A lysine stands out from a helix at this binding site, with a glutamate one turn before it and a histidine next door. It belongs to the target, a DUF1330 domain-containing protein from Pseudomonadota.

Target sequence: MPAYMIVEVETTDEALMAEYRKHTPGLVAKFGGKFIVRGGKTRTLEGGWTPPRVVVLEFPSYEAAEKFYESPEYKPVLEMRLKAGKSKAILVDGHSG

Starting antibody, heavy and light variable domains: VH: EVQLVQSGAEVKKPGASVKVSCKASGYTFTYYEIHWVRQAPGQGLEWMGRIDIEDGDTNYAQKFQGRVTMTRDTSISTAYMELSRLRSDDTAVYYCARYPLDYWGQGTLVTVSS VL: QSVLTQPPSVSEAPRQRVTISCSGSSSNSRRYVIHWYQQLPGKAPKLLIYYNNFRPAGVSDRFSGSKSGTSASLAISGLQSEDEADYYCAALDLRSDTWVFGGGTKLTVL

Here is the predicted structure of the unmutated complex.
């Protein structure tokens, strides 16, 4: 079943975040993932939730997403994002029907 | 496997131009920048610039601004570097490499002599 | 416009440890990240270390990188004859999105 990684990002270092974003298309694809939302327009509907940028990644399974996030290859890339901004991320299973 | 295969060696006269090709395989070409780095005989590595394959955006080292043009053709997964107004000190091996320079082409020797 | 300075050569005996330095002139160390490359004679360069201290898959843990302020170092432990090569540091200037290579260091294993 597909799984989804949902990331909210507030960038504090635009140059470093731009560098981070150079790595992620190839690395996400290596673990079978793809971007389904990558900084698209957002509108707050309720609850005062106003994240500046939202990313949603789809992976072929929860385990594939875990392997990506925990991979030695992603570790230095993740460090760039964490230095370049404030973020919150969750991994959630997809629904089969 | 990731491969970058470059066009063959070239001999040019001063004042001419050269266009080196770099064909990518084994990965999604548009997901990575291609960088160009040259090395004169017996000398170190010199970064020339890069191209973002997805949108074609380029950034050149100041030394080559105005003489270098980097392009790509996504339909054949090939990047190009053209250097104009060649002079003898442009004699070098020219490499393409995928960001973050983890995979390199085999190099293309360009010799500029009269 | 940054200049990266490396010693022109270093030598050390087999099984020993060597350190190759790379120093820049920039006052803002957060602006730059350092990569390290090995170039065997007649070959294209090979990435050893990226983002200051990370090894890509397939690179031996005998290679390590560090960065402090405007200085960076590549350390190679357990030297082998196969380590004879030229070693380059490269700085990525995050502000201008440009790269510069150091002058290179020739390592001889005596």
């Amino acid at each position: 079943m597909p799984a989804y990684m949902i990331v909210e990002v507030e960038t504090t270092d635009e140059a470093l975040m731009a560098e981070y974003r150079k790595h992620t298309p190839g690395l996400v694809a290596k673990f079978g993932g793809k971007f389904i939302v990558r900084g698209g327009k957002t509108r707050t509907l309720e609850g005062g939730w106003t994240p500046p940028r939202v990313v949603v990644l789809e992976f072929p399974s929860y385990e594939a997403a875990e392997k990506f996030y925990e991979s030695p290859e992603y570790k230095p890339v993740l460090e760039m994002r964490l230095k370049a901004g404030k973020s919150k991320a969750i991994l959630v299973d997809g629904h089969s029907g | 496997e990731v491969q970058l295969v470059q066009s063959g060696a070239e001999v040019k006269k001063p004042g001419a131009s050269v266009k080196v090709s770099c064909k990518a395989s084994g990965y999604t070409f548009t997901y990575y920048e291609i960088h160009w780095v040259r090395q004169a005989p017996g000398q170190g590595l010199e970064w020339m610039g890069r191209i973002d394959i997805e949108d074609g955006d380029t950034n050149y080292a100041q030394k080559f601004q105005g003489r270098v043009t980097m392009t790509r053709d996504t339909s054949i997964s090939t990047a190009y570097m053209e250097l104009s107004r060649l002079r003898s000190d442009d004699t070098a091996v020219y490499y393409c490499a995928r960001y973050p320079l983890d995979y390199w082409g085999q190099g293309t020797l360009v010799t500029v002599s009269s | 416009q940054s200049v990266l300075t490396q010693p022109p050569s270093v030598s050390e005996a087999p099984r020993q440890r060597v350190t190759i330095s790379c120093s820049g002139s920039s006052s803002n160390s957060r602006r730059y990240v350092i990569h390290w490359y090995q170039q065997l004679p007649g070959k294209a360069p090979k990435l050893l270390i990226y983002y200051n201290n990370f090894r890509p898959a397939g690179v031996s843990d005998r290679f390590s990188g560090s960065k402090s302020g405007t200085s960076a170092s590549l350390a190679i432990s357990g030297l082998q004859s196969e380590d004879e090569a030229d070693y380059y540091c490269a700085a990525l200037d995050l502000r201008s999105d440009t790269w510069v290579f150091g002058g290179g260091t020739k390592l001889t294993v005596l």

Numbering is sequential along each chain. Every structure here, and every gain, loss or tie, is a computational estimate rather than a measurement.

Problem. In the first round, is light p.Leu92His predicted to hold the target more firmly than the starting antibody does?

Solution. No, about as firmly, so it is not kept. Light Leu92, in CDR-L3, rests against target Glu19, whereas histidine only grazes Glu19 and Lys22. Light Tyr51 gains a contact with target Leu16, which may offset the loss.

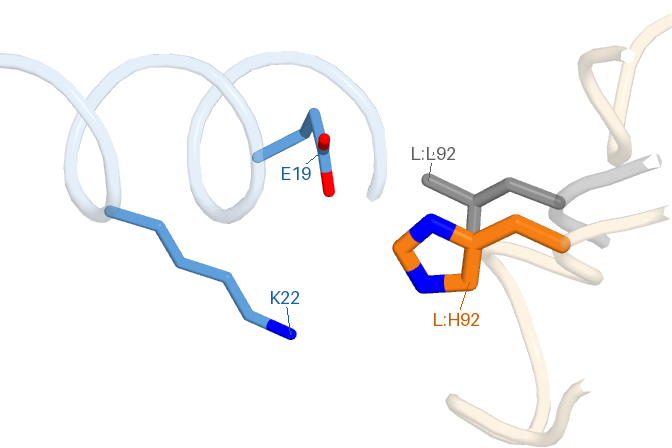
Light p.Leu92His beside target Glu19 and Lys22, with the old side chain gray, the new one orange and target residues blue. These views use one predicted model apiece and draw its polar contacts as dashes; the description keeps to bonds found in a majority of the models.

Problem. Assume light p.Tyr50Ile is introduced. Is binding predicted to drop?

Solution. No, it is predicted to rise, making this the best design so far. Light Tyr50, a framework residue, leans on target Pro76, while the shorter isoleucine makes no lasting contact with the target. Losing a contact does not explain the gain.

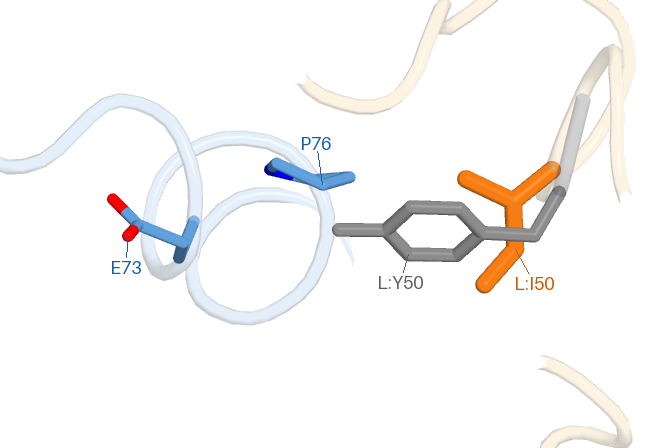
Light p.Tyr50Ile near target Glu73 and Pro76.

Problem. Predict the effect of heavy p.Tyr31Phe with heavy p.Pro100Leu on complex formation.

Solution. It is predicted to be strongly disfavoured, and both are discarded. Heavy Tyr31 in CDR-H1 covers target Pro25, Gly26 and Ala29, and heavy Pro100 in CDR-H3 meets target His23. The variant cannot be placed reliably. Losing the hydroxyl or the proline's backbone constraint could be responsible.

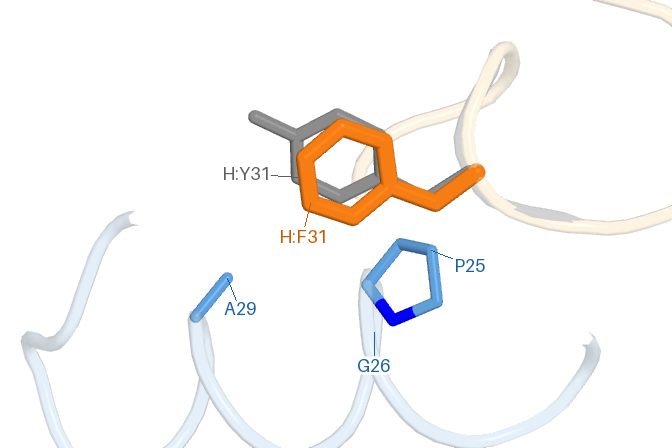
Heavy p.Tyr31Phe, laid onto the earlier design's pose, with target Pro25, Gly26 and Ala29.

Problem. Would light p.Leu92His be a step backward now that the design carries light Ile50?

Solution. Yes, predicted binding worsens, and leucine stays. Histidine again trades packing against target Glu19 for a glancing touch on Glu19 and Lys22. This time no contact is gained elsewhere, which may be why the earlier tie becomes a loss.

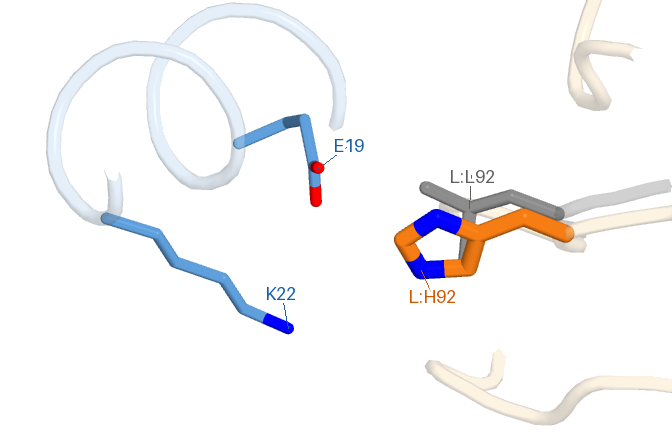
Light p.Leu92His with target Glu19 and Lys22.

Problem. Is the heavy p.Tyr32Leu variant expected to bind less well than the best design so far?

Solution. Yes, far less well, and it is dropped. Heavy Tyr32 in CDR-H1 lies against target Gly26, and with leucine no dependable binding arrangement emerges. Glycine leaves the helix backbone exposed, a surface that a flat ring probably covers better than a branched side chain.

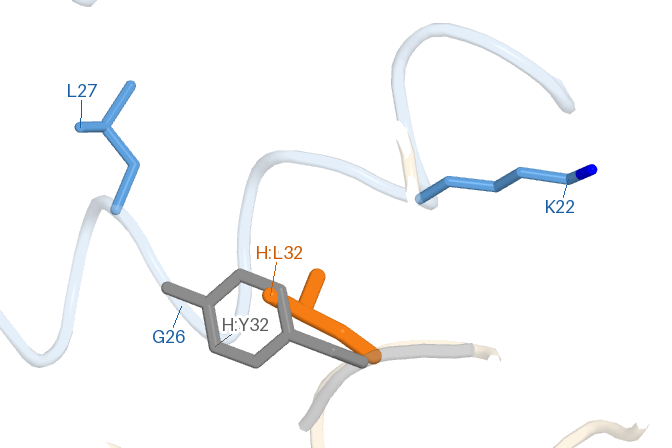
Heavy p.Tyr32Leu, laid onto the earlier design's pose, with target Lys22, Gly26 and Leu27.

Problem. Does light p.Leu94Ile give a firmer predicted grip than the best design so far?

Solution. No, the predicted grip is about the same, so leucine remains. In this design light Leu94, in CDR-L3, contacts target Glu19, while isoleucine settles against Ala15 and Leu16. The two equally sized hydrophobic side chains seem to exchange one useful contact patch for another.

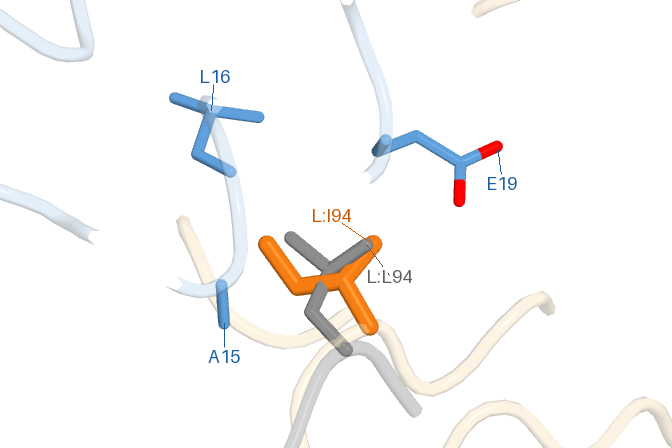
Light p.Leu94Ile with target Ala15, Leu16 and Glu19.

Problem. Suppose heavy p.Glu33Asp, p.Tyr99Trp and p.Pro100Ile are combined with light p.Pro56Phe. Is binding predicted to drop?

Solution. Yes, it is predicted to drop sharply, and none is kept. Heavy Glu33 forms a salt bridge with target Lys22. Heavy Tyr99 lies against target Glu19, Lys22 and His23, hydrogen bonding to Glu19 and His23, which heavy Pro100 also touches. Light Pro56 has no stable target contact.

The variant's placement is uncertain. A shorter acid, a bulkier ring or a reshaped loop could each disturb this central cluster, but the round cannot separate them.

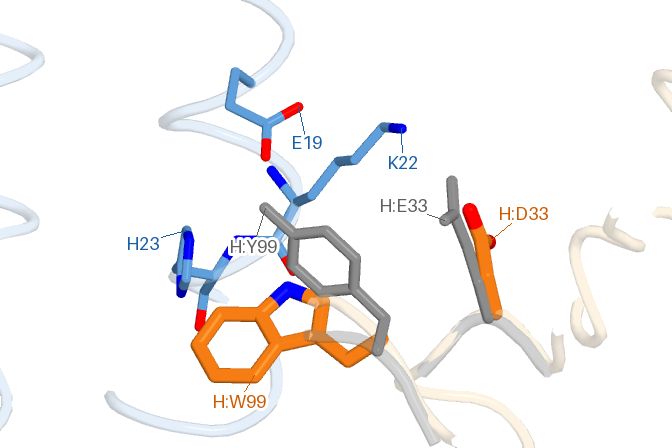
Heavy p.Tyr99Trp and p.Glu33Asp, laid onto the earlier design's pose, with target Glu19, Lys22 and His23.

Problem. How do heavy p.Tyr99His and light p.Leu92His together affect complex formation?

Solution. It is predicted to be favoured, and the pair enters the best design so far. Heavy His99, in CDR-H3, keeps the hydrogen bond to target Glu19 and the packing against Lys22, but lets go of His23. Light His92 again only brushes target Glu19 and Lys22.

Light p.Leu92His alone is unfavourable on this same background, so the gain points to heavy His99. Its smaller ring may leave room for light Tyr51, which in this design hydrogen bonds to target Glu19 and His23.

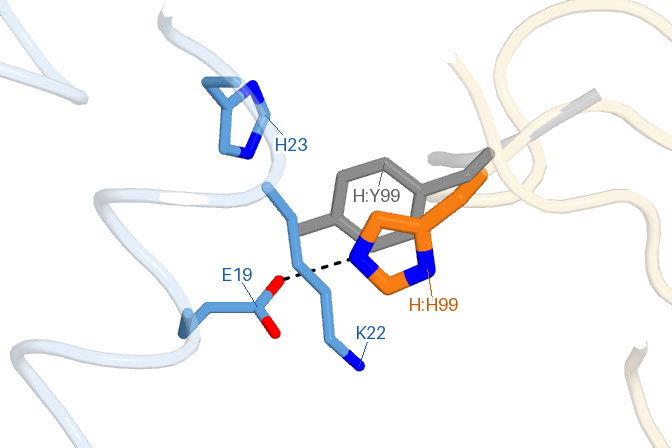
Heavy p.Tyr99His with target Glu19, Lys22 and His23.

Problem. Would light p.Tyr51Phe set this binder back?

Solution. No, the prediction is more like standing still, and tyrosine stays. Light Tyr51, in CDR-L2, touches target Met80 as well as its hydrogen-bonding partners Glu19 and His23. Phenylalanine gives up those bonds and nestles against His23, Pro76 and Met80. Nonpolar packing apparently makes up for the missing hydroxyl.

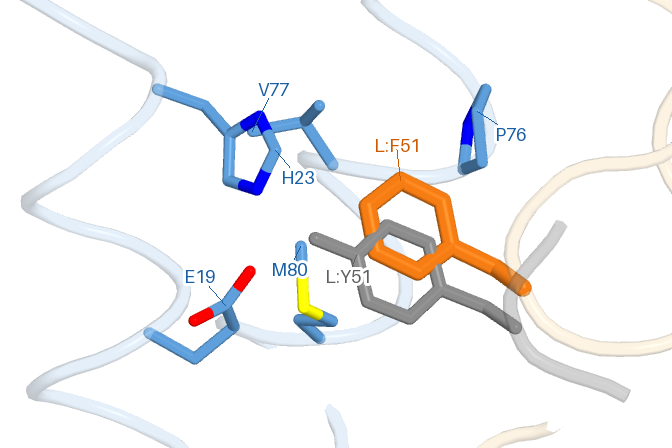
Light p.Tyr51Phe with target Glu19, His23, Pro76, Val77 and Met80.

Problem. Is the light p.Leu94Phe variant modelled to bind less well than the best design so far?

Solution. Yes, less well, so it is set aside. Light Leu94 now touches target Ala15, Leu16 and Glu19, and phenylalanine reaches the same residues. However, light Tyr51 loses its packing against target Glu19, suggesting that the larger ring disturbs the neighbouring fit.

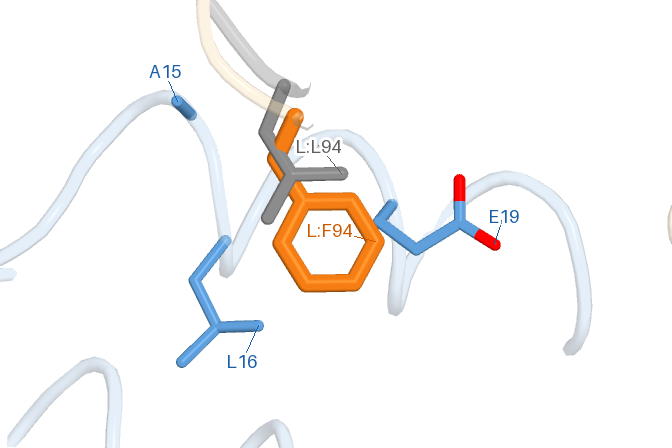
Light p.Leu94Phe with target Ala15, Leu16 and Glu19.

Problem. Does heavy p.His99Phe leave the target more firmly held?

Solution. No, the predicted hold is about equal, and histidine is retained. Phenylalanine cannot make histidine's hydrogen bond to target Glu19, but it rests against Glu19, Lys22 and His23. A modestly sized ring may matter more here than that particular bond.

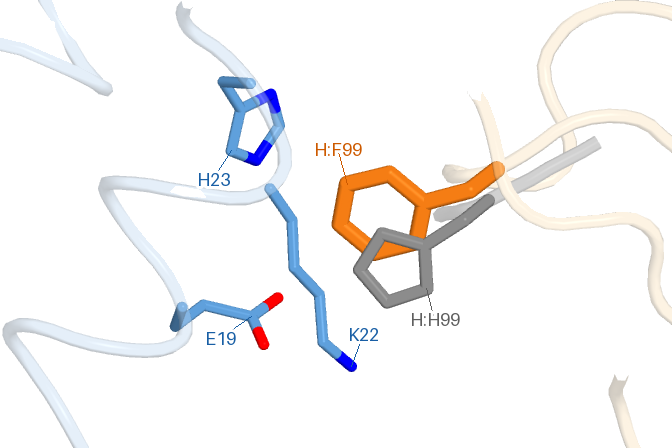
Heavy p.His99Phe with target Glu19, Lys22 and His23.

Problem. Assume heavy p.His99Asn and light p.Arg30Asp are introduced. Should binding be expected to fall?

Solution. Yes, a large fall is predicted, and neither is kept. Heavy Asn99 loses the hydrogen bond to target Glu19 and scarcely reaches Lys22, while light Tyr51 stops packing against Glu19. Light position 30, in CDR-L1, stays clear of the target with either residue. The missing ring is a plausible cause, although reversing a charge near acidic target residues could also contribute.

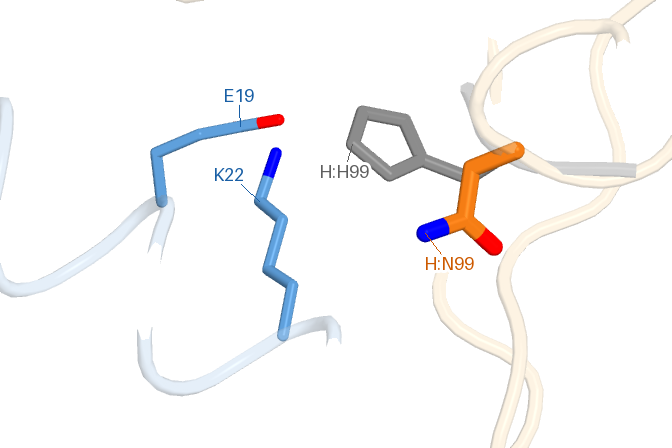
Heavy p.His99Asn with target Glu19 and Lys22.

Problem. Predict what heavy p.Tyr32Phe with light p.Ile50Tyr, p.Leu94Ile and p.Arg95Pro does to complex formation.

Solution. It is predicted to be favoured, and all four substitutions pass into the best design so far. Heavy Phe32 keeps a ring against target Gly26, and light Tyr50 restores the contact with target Pro76. Light Ile94 covers target Ala15, Leu16 and Glu19 as leucine does, and light Pro95, like arginine, just skims Ala15.

Elsewhere, light Arg31 gains a salt bridge to target Asp13 and light His92 settles against target Glu19, while heavy Tyr31 slips off target Gly26. Proline may stiffen CDR-L3 helpfully, but no single substitution can take the credit.

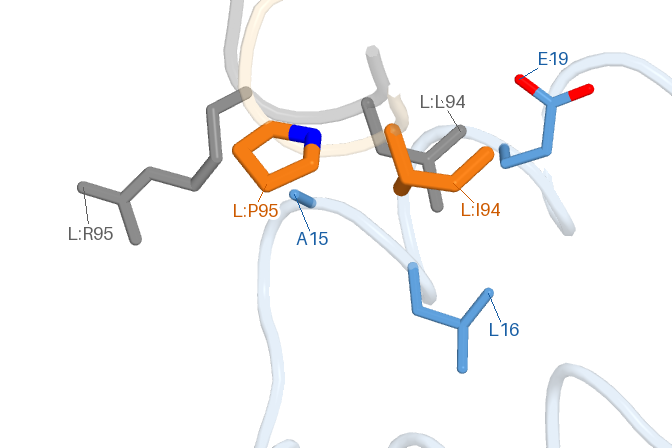
Light p.Leu94Ile and p.Arg95Pro with target Ala15, Leu16 and Glu19.

Problem. Would heavy p.Tyr31Met and p.His99Asn, with light p.Tyr51His and p.Ile94Tyr, be a step backward?

Solution. Yes, predicted binding worsens greatly, and the set is rejected. The substitutions alter heavy Tyr31 over target Pro25 and Ala29, along with heavy His99, light Tyr51 and light Ile94, which surround target Glu19. No trustworthy model of the complex results. Heavy Asn99 and a ring at light 94 echo earlier losses, though blame cannot be assigned.

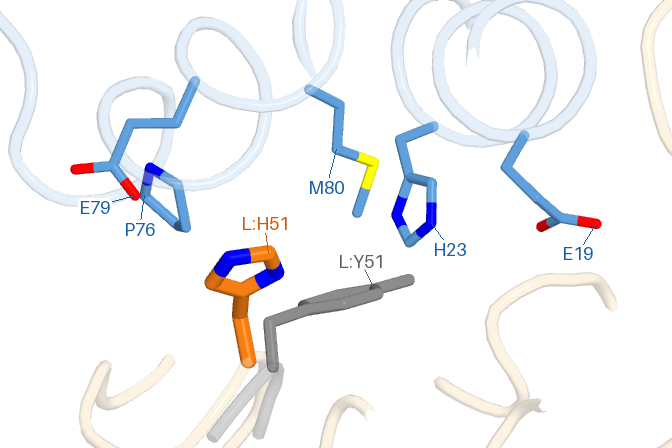
Light p.Tyr51His with target Glu19, His23, Pro76, Glu79 and Met80.

Problem. Is a variant with heavy p.Glu33Ala and light p.Ile94Ser expected to bind less well than the best design so far?

Solution. Yes, far less well, so both are dropped. Alanine cannot form heavy Glu33's salt bridge to target Lys22, and small, polar serine is a poor substitute for light Ile94 against target Ala15, Leu16 and Glu19. The variant finds no convincing position on the target, and either loss might suffice.

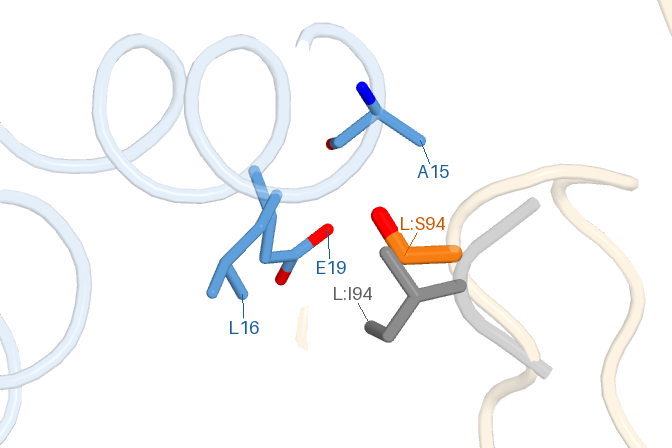
Light p.Ile94Ser, laid onto the earlier design's pose, with target Ala15, Leu16 and Glu19.

The best design overall comes from round 13. It differs from the start by heavy p.Tyr32Phe and p.Tyr99His and light p.Leu92His, p.Leu94Ile and p.Arg95Pro. Its interface is modelled with confidence, and it is predicted to bind far better than the starting antibody.

Final sequence: VH: EVQLVQSGAEVKKPGASVKVSCKASGYTFTYFEIHWVRQAPGQGLEWMGRIDIEDGDTNYAQKFQGRVTMTRDTSISTAYMELSRLRSDDTAVYYCARHPLDYWGQGTLVTVSS VL: QSVLTQPPSVSEAPRQRVTISCSGSSSNSRRYVIHWYQQLPGKAPKLLIYYNNFRPAGVSDRFSGSKSGTSASLAISGLQSEDEADYYCAAHDIPSDTWVFGGGTKLTVL

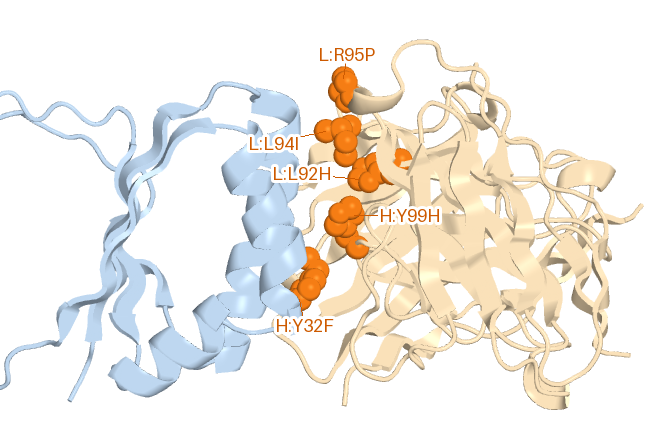
The whole final complex, with the target pale blue, the binder pale orange and side chains that differ from the start as orange spheres.

The predictions favour a binder centred on target Glu19, Lys22 and His23. Heavy Glu33 and light Asp97 supply negative charges for Lys22. Heavy 99 suits a compact ring, histidine or phenylalanine, and light 51 accepts tyrosine or phenylalanine against target His23 and Met80.

Around that centre, the predictions favour tyrosine or phenylalanine at heavy 32 over target Gly26, and leucine or isoleucine at light 94 by target Ala15 and Leu16. The final model also sets heavy Tyr31 on target Pro25 and Ala29, light Phe54 on target Lys75, Pro76 and Glu79, and light Arg31 by target Asp13. Preferences at light 50 and 92 are less clear and may depend on the other substitutions present.

The clearest things to avoid are leucine at heavy 32 and phenylalanine at light 94. Replacing heavy Tyr31, Glu33 or Pro100, or putting asparagine at heavy 99, also accompanies large predicted losses, though only ever in combination with other substitutions.